A nanobody against an Archangiaceae amidase

This site on an Archangiaceae N-acetylmuramoyl-L-alanine amidase poses a mixed chemical problem. A short helix and its neighboring loops place hydrophobic side chains among charged groups and exposed backbone, so a binder must cover the greasy parts without stranding the polar ones. All structures and binding changes here came from computational prediction, not measurement.

Target: MATSNASALGASGSASSSSPLPEGPLSEGSKGPDVQRLQAVLIQLGYLSGKADGDFGPKTKQALTRFQRDWRLTQDGGYGPRTRAALLKALVPVKKPPVVSKPSRNQASRGGVAIDAIVLHHTGTNSARVDLATLRWVRGNNRVSSHYLVGPDGTVYQLVPDSMTAWHAGRSSLHGDTEPSVNARSIGIEITNDGTGQTPFTEAQYRALEQLVPYLARRYWVPKENILGHRDVAPGRKTDPADNFDWARVRRAVDAAV

Starting nanobody: DVQLVESGGGSVQAGGSLRLSCAASGRTFIIFNMAWFRQAPGKEREFVVAIHLIARETSYADSVKGRFTISVDNAKDTVYLQMNSLKPEDTAVYYCAANSMGWRDPERYDYWGLGTQVTVSS

A model of the two together, with the target as the first chain:
Amino acid sequence: MATSNASALGASGSASSSSPLPEGPLSEGSKGPDVQRLQAVLIQLGYLSGKADGDFGPKTKQALTRFQRDWRLTQDGGYGPRTRAALLKALVPVKKPPVVSKPSRNQASRGGVAIDAIVLHHTGTNSARVDLATLRWVRGNNRVSSHYLVGPDGTVYQLVPDSMTAWHAGRSSLHGDTEPSVNARSIGIEITNDGTGQTPFTEAQYRALEQLVPYLARRYWVPKENILGHRDVAPGRKTDPADNFDWARVRRAVDAAV
Amino acid sequence: DVQLVESGGGSVQAGGSLRLSCAASGRTFIIFNMAWFRQAPGKEREFVVAIHLIARETSYADSVKGRFTISVDNAKDTVYLQMNSLKPEDTAVYYCAANSMGWRDPERYDYWGLGTQVTVSS
């Protein structure tokens, strides 16, 4: 039976036949079936064009270096254990959860600023309906909004397109930087919760966040250190999300995806 | 420049009633929620009740449910707090506050009145 292009994932070679990727190491100058398997994965992920020819040449090195940059690895162009682990993660799809559109007029241009942060909030109520009224319909000098609201039943409302600025962070900084503004560089996610520290965030809310946050982080290449709470970008002024928010769940989901 | 003015405080015997008013004035801001907080001597400021003027929903502290009722006169930008079956434990300065996304956290409110004293004698 002739070898087929179905071998783009899991093609047999000198490495484990149950894995789509060889153990390595591989680098410029390497040849053979293991290089061909690596190249097939890079083609599938959109980093390499052409055919998986089994020759680790300059084009393969360049493709691997671009992958390493996106995945915040050492950009050495070589295939080792950390690059293999990241490639295996990249093969697992991270999908946007279903959203319910509830547009807010409270938005503005990002002014060409790229998204590189995600800021989590609690709303201060137990009612998604009240929170939607605030985030969508408040006007004048008290305008507030977020890109997303996650209700107690886990429904993810999208209020502001990712490409537009929402007004969620107020006076704030990211790791000491006030320019560009946190609003302009971030996605704001509000979570319906009264913020008392006594009302649990629901399992449905965590399941929604475990899908939404990794999706946004991968889509916009958000550094893990830029996935934070309102309290972290406005210390001394803000306390959200509340102390009972289980950050470990969110961080584990992000770690599995990026 | 929103100004909030409370009125209606005073002294009453236990079991009695009082009606507080909070009138908002100023043409610069739109009021979307109003709340009552109270503070007894030596205690932290405590949430009593809030109303969201757009959603038309209310939230009461457990300690006042069934005894206190909030209402709104949108034409006058005035919120009322009807306090029935008053207890000595209700003795406090009552403050009106406005325009917070969250209801129960006093730190989230930017606009406050000066307060009105309520004293309930046993």

Numbering is sequential along each chain, not by an antibody scheme. At the start, the binder's F32 in CDR1 and H52, I54, A55 and E57 in CDR2 lay along the target's helix. In CDR3, M101 touched the target's T134, L135 and E190, while G102 and W103 made backbone hydrogen bonds to the target's T123 and G124.

Should R108→Q and D110→Y be adopted in CDR3, the model predicted, the target would be held far more tightly. R108 had hydrogen-bonded to the target's backbone at H122 and T123, whereas Q108 bonded to the target's K238. D110 had lacked a steady partner, but Y110 rested against the target's N142. A neutral amide may suit a neighboring lysine better than arginine does, and the ring offered new surface, though their contributions could not be separated. Elsewhere, the binder's I30 reached the target's G140, F32 traded the target's V138 for W137, E57 bonded to the target's S127, and M101 left the target's E190. This variant became the current lead.

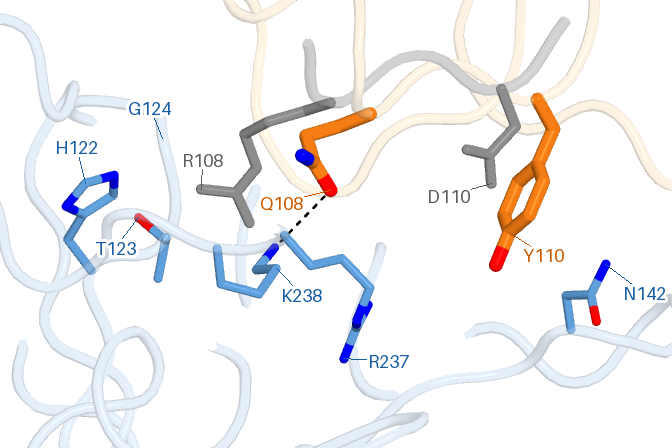
R108→Q and D110→Y, with old side chains in gray, new ones in orange, and target residues including N142 and K238 in blue. Only one of the repeated predictions is pictured each time, with dashes for its possible hydrogen bonds; only those that persist from model to model count as bonds in the text.

Introducing E57→T and M101→K sharply decreased predicted affinity, and the model found no convincing placement. E57 had formed a salt bridge with the target's R129, which threonine cannot do. M101 had nestled among the target's T123, D131, T134 and L135, where a charged amine might be costly to bury. Either substitution could have been responsible.

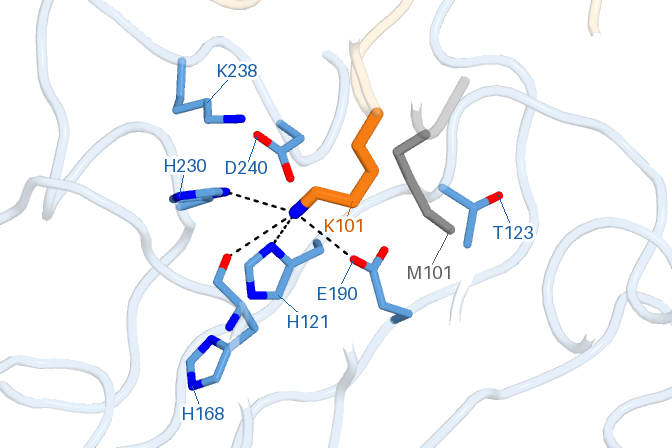
M101→K, with target residues including T123, H168 and E190.

Relative to the current lead, F32→I with W103→L made the modelled interaction much weaker. I32 still touched the target's T134 and W137. L103 kept the backbone bond to the target's G124 and the contact with T125, but no longer reached V130. Branched aliphatic side chains probably covered these surfaces less fully than the rings had.

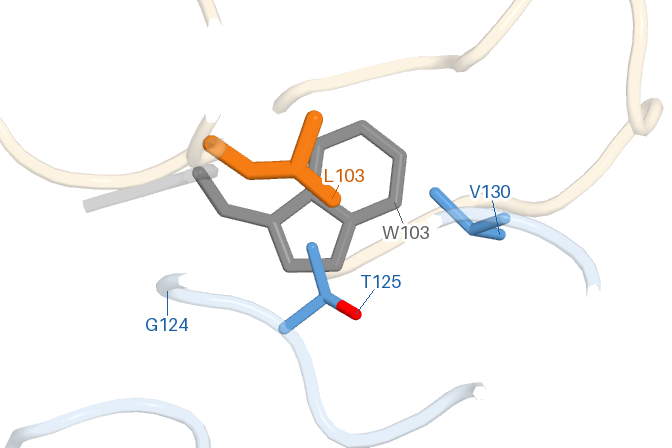
W103→L, with the target's G124, T125 and V130.

Against the current lead, A55→E with Y110→F was computed to be much weaker. E55 kept alanine's contacts and added a salt bridge to the target's R129 and a contact with A133, while F110 stayed on the target's N142. However, the binder's H52 lost its hydrogen bond to the target's T134, and both H52 and I54 left the target's A133. The glutamate may have unseated its CDR2 neighbors, or the missing tyrosine hydroxyl may have mattered. An extra salt bridge did not guarantee a better interface.

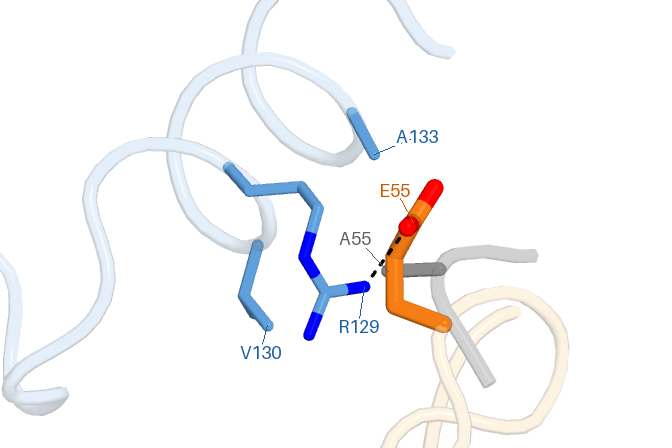
A55→E, with the target's R129, V130 and A133.

F29→L with Y110→F was likely a large setback, by the model's estimate. In CDR1, F29 had lain against the target's R139, an arginine that can favor an aromatic face, and leucine found no stable partner. F110 again touched the target's N142. The binder's N99 and Y111 also reached that asparagine, and I30 met the target's W137, but these gains did not compensate.

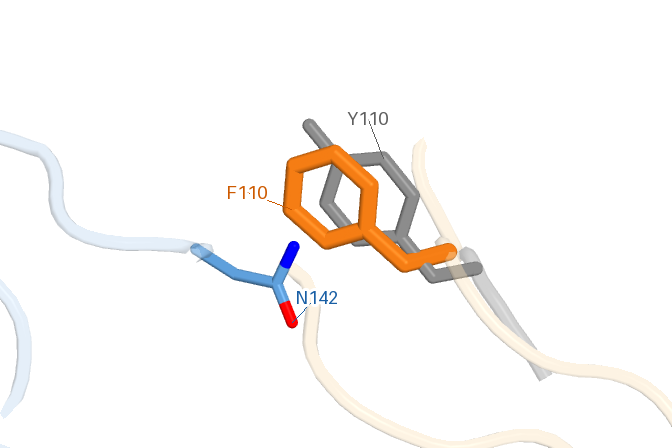
Y110→F, with the target's N142.

With F32→A and M101→S in place, the target was expected to be held far more weakly, and no reliable complex emerged. Both substitutions removed hydrophobic bulk from positions flanking the target's T134, plausibly leaving the helix poorly covered.

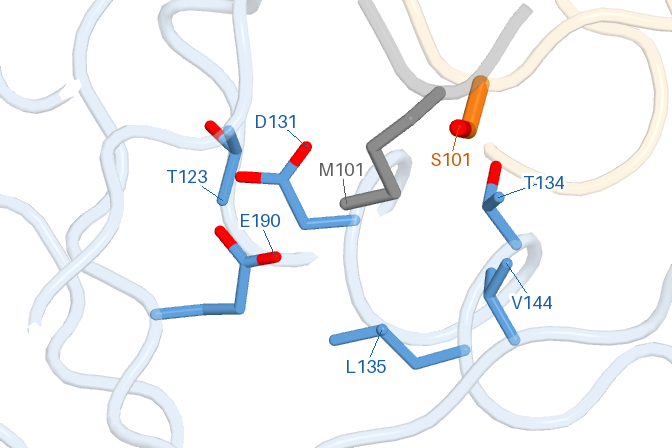
M101→S laid onto the earlier design's pose, with target residues including T123, T134 and L135.

Introducing M101→F and W103→F decreased predicted affinity. F101 still met the target's T123, T134 and L135, exchanging D131 for E190, and F103 kept all of tryptophan's partners. The contacts offered little explanation, although a rigid ring may fit less well than flexible methionine, and phenylalanine presents less surface than tryptophan.

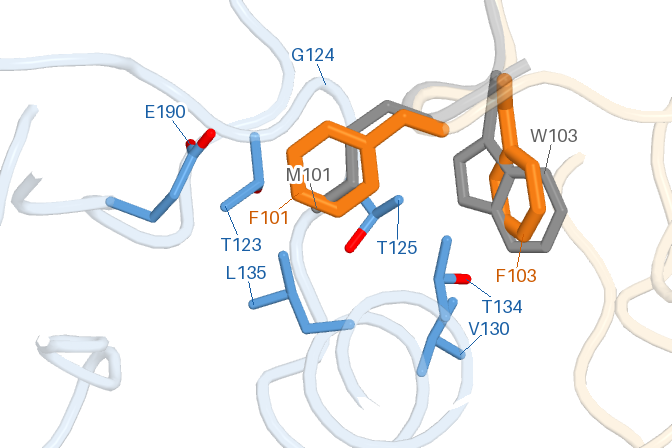
M101→F and W103→F, with target residues including T125, V130, T134 and L135.

Compared with the current lead, R27→H with G102→R made the predicted interaction far weaker, with no dependable binding mode. R27 in CDR1 had only grazed the target's N141, whereas G102 bonded backbone to backbone with the target's T123. I would suspect the glycine substitution, since so close an approach may leave no room for a side chain, but it was not tested alone.

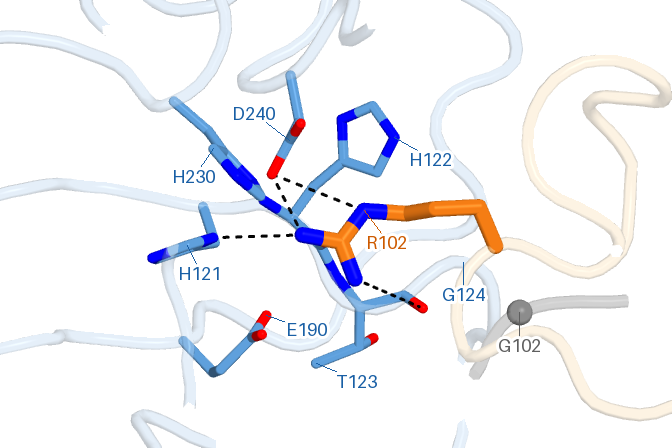
G102→R, with target residues including H122, T123 and G124.

F29→L with R104→K came out far weaker than the current lead in the prediction, and the binder could not be placed with confidence. The ring that had met the target's R139 was gone again. R104 in CDR3 had merely brushed the target's G124 and T196, and lysine preserved its charge, which pointed tentatively toward position 29.

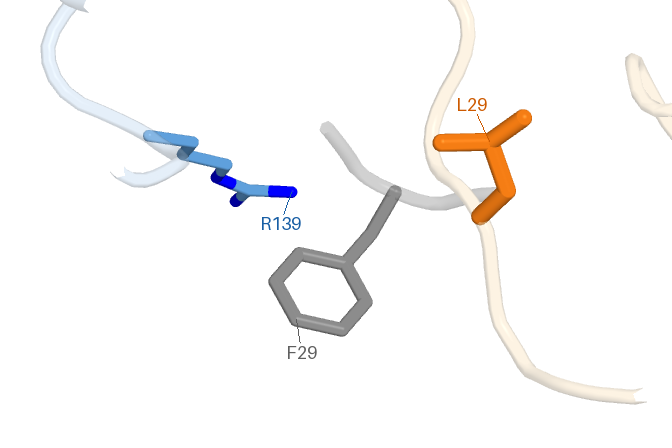
F29→L laid onto the earlier design's pose, with the target's R139.

F29→L with F32→L was predicted to be a major setback. L29 let go of the target's R139, while L32 remained on the target's T134 and W137. The whole binder shifted, and its E57 lost the hydrogen bond to the target's S127. The CDR1 rings may therefore help set the binder's orientation.

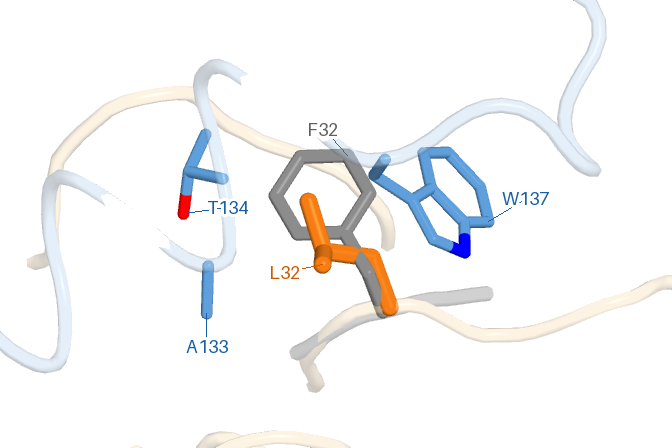
F32→L, with the target's A133, T134 and W137.

Should M101→R and W103→F be adopted, the modelled hold on the target would be much weaker. No credible arrangement was found. F103 had previously been compatible with a defined complex, so the likelier cause was arginine, large and charged, where methionine had lain against the target's T134 and L135.

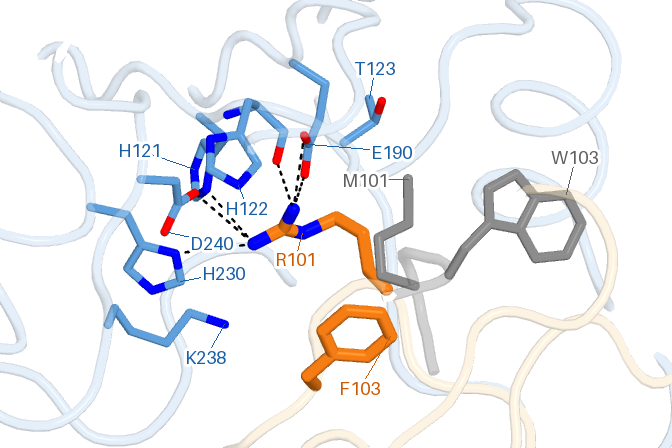
M101→R and W103→F, with target residues including T123, E190 and D240.

Introducing F32→L and E57→D lowered the computed affinity. L32 kept phenylalanine's partners, and D57 retained the salt bridge to the target's R129 and the contact with V130. The shorter acid no longer bonded to the target's S127, however, and the binder's M101 lost the target's D131. Reach may matter at 57 as well as charge, although the lost ring at 32 could also account for the decline.

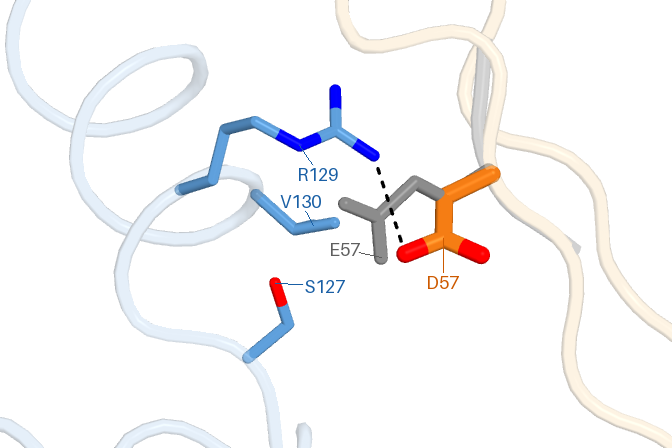
E57→D, with the target's S127, R129 and V130.

Relative to the current lead, F32→Y with A55→V made the predicted interaction stronger. Y32 kept an aromatic ring on the target's T134 and W137. V55 gave up alanine's backbone hydrogen bond to the target's R129 but leaned on that residue as well as V130. The binder's M101 regained the target's E190, while I54 left the target's A133. A little more uncharged bulk may have fitted the helix better, though neither substitution could be credited alone. Both were carried forward into the new lead.

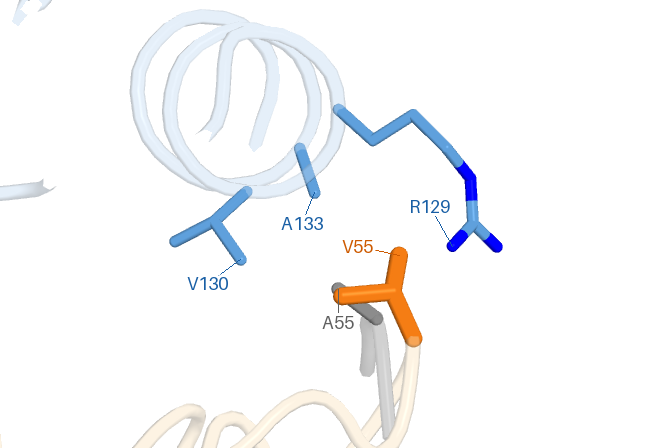
A55→V, with the target's R129, V130 and A133.

Against this lead, E57→K with G102→R was modelled as far weaker and gave no trustworthy complex. Lysine put a positive charge where glutamate had paired with the target's R129, and arginine again replaced the glycine beside the target's T123. Repulsion, crowding or both could explain the result.

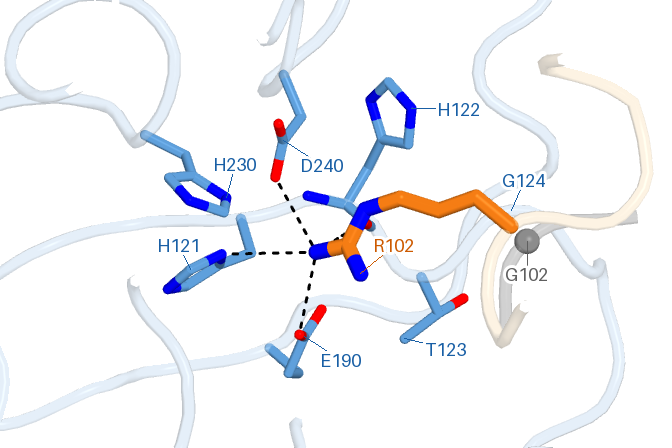
G102→R, with target residues including T123, G124 and E190.

F29→W with I31→M was likely a wash, with predicted binding about the same. W29 only skimmed the target's W137 and R139, and M31, like isoleucine, scarcely reached the target's W137. Since tryptophan was tolerated despite this loose contact, aromatic bulk at 29 may count for more than close packing on the arginine. The current lead was kept.

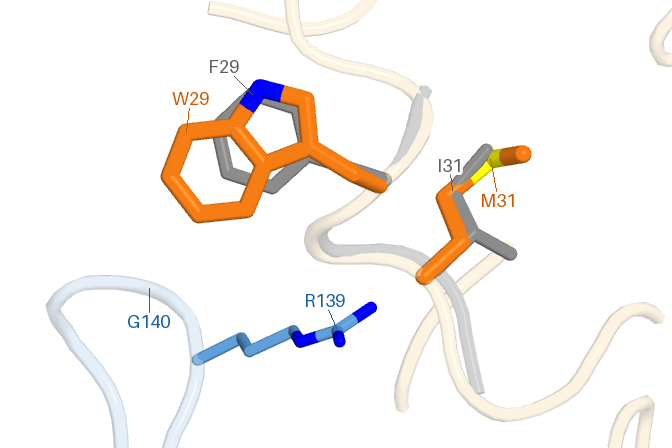
F29→W and I31→M, with the target's R139 and G140.

With Y32→L and R104→G, the target was expected to be held much more weakly, and the placement became uncertain. Leucine removed the ring from the target's T134 and W137. Glycine removed a side chain that in this lead rested on the target's T196, and may also have loosened CDR3.

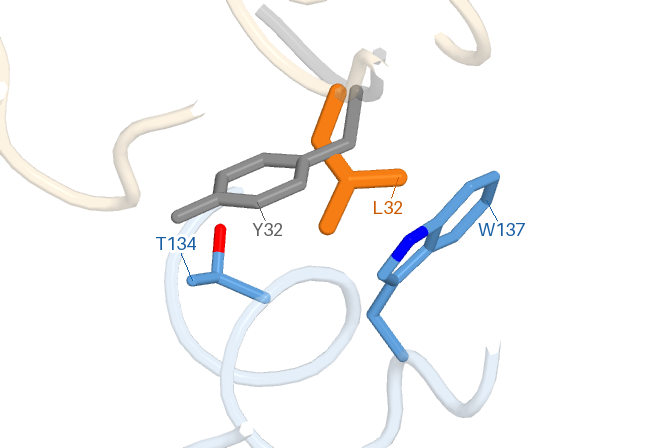
Y32→L laid onto the earlier design's pose, with the target's T134 and W137.

The best design overall carried F32→Y, A55→V, R108→Q and D110→Y. It had a confidently modelled interface and was predicted to bind far better than the starting nanobody.

Best design: DVQLVESGGGSVQAGGSLRLSCAASGRTFIIYNMAWFRQAPGKEREFVVAIHLIVRETSYADSVKGRFTISVDNAKDTVYLQMNSLKPEDTAVYYCAANSMGWRDPEQYYYWGLGTQVTVSS

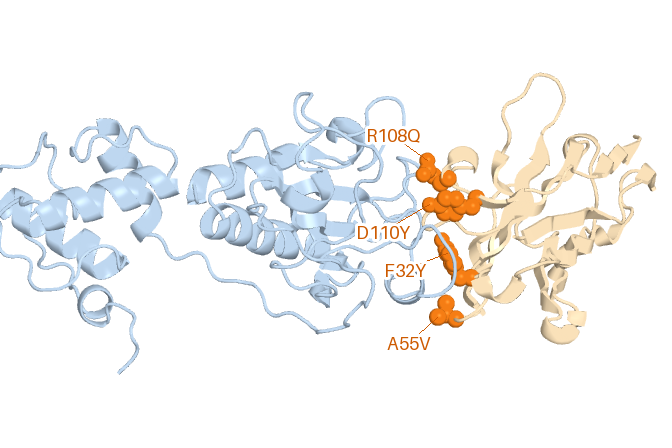
The whole final complex, with the target in pale blue, the binder in pale orange, and side chains that differ from the start as orange spheres.

Because substitutions came in pairs, preferences at single positions remain inferences. Along the target's helix and the loop after it, the predictions favor aromatic rings at binder positions 29 and 32, facing the target's R139 and its T134 and W137, respectively. They favor a compact nonpolar residue at 55 against the target's V130, and a full-length glutamate at 57 to reach both the target's R129 and S127. H52 and I54 also contacted the target but were never varied.

In CDR3, the predictions favor flexible, hydrophobic methionine at 101, glycine at 102 and tryptophan at 103, the latter two pairing with the target's backbone at T123 and G124. The best design also kept R104 on the target's T196, with glutamine at 108 for the target's K238 and tyrosine at 110 for its N142. The predictions argue against aliphatic replacements for the rings, positive charge at 57, 101 or 102, a small polar residue or rigid ring at 101 and, more tentatively, an acid at 55 or loss of the hydroxyl at 110.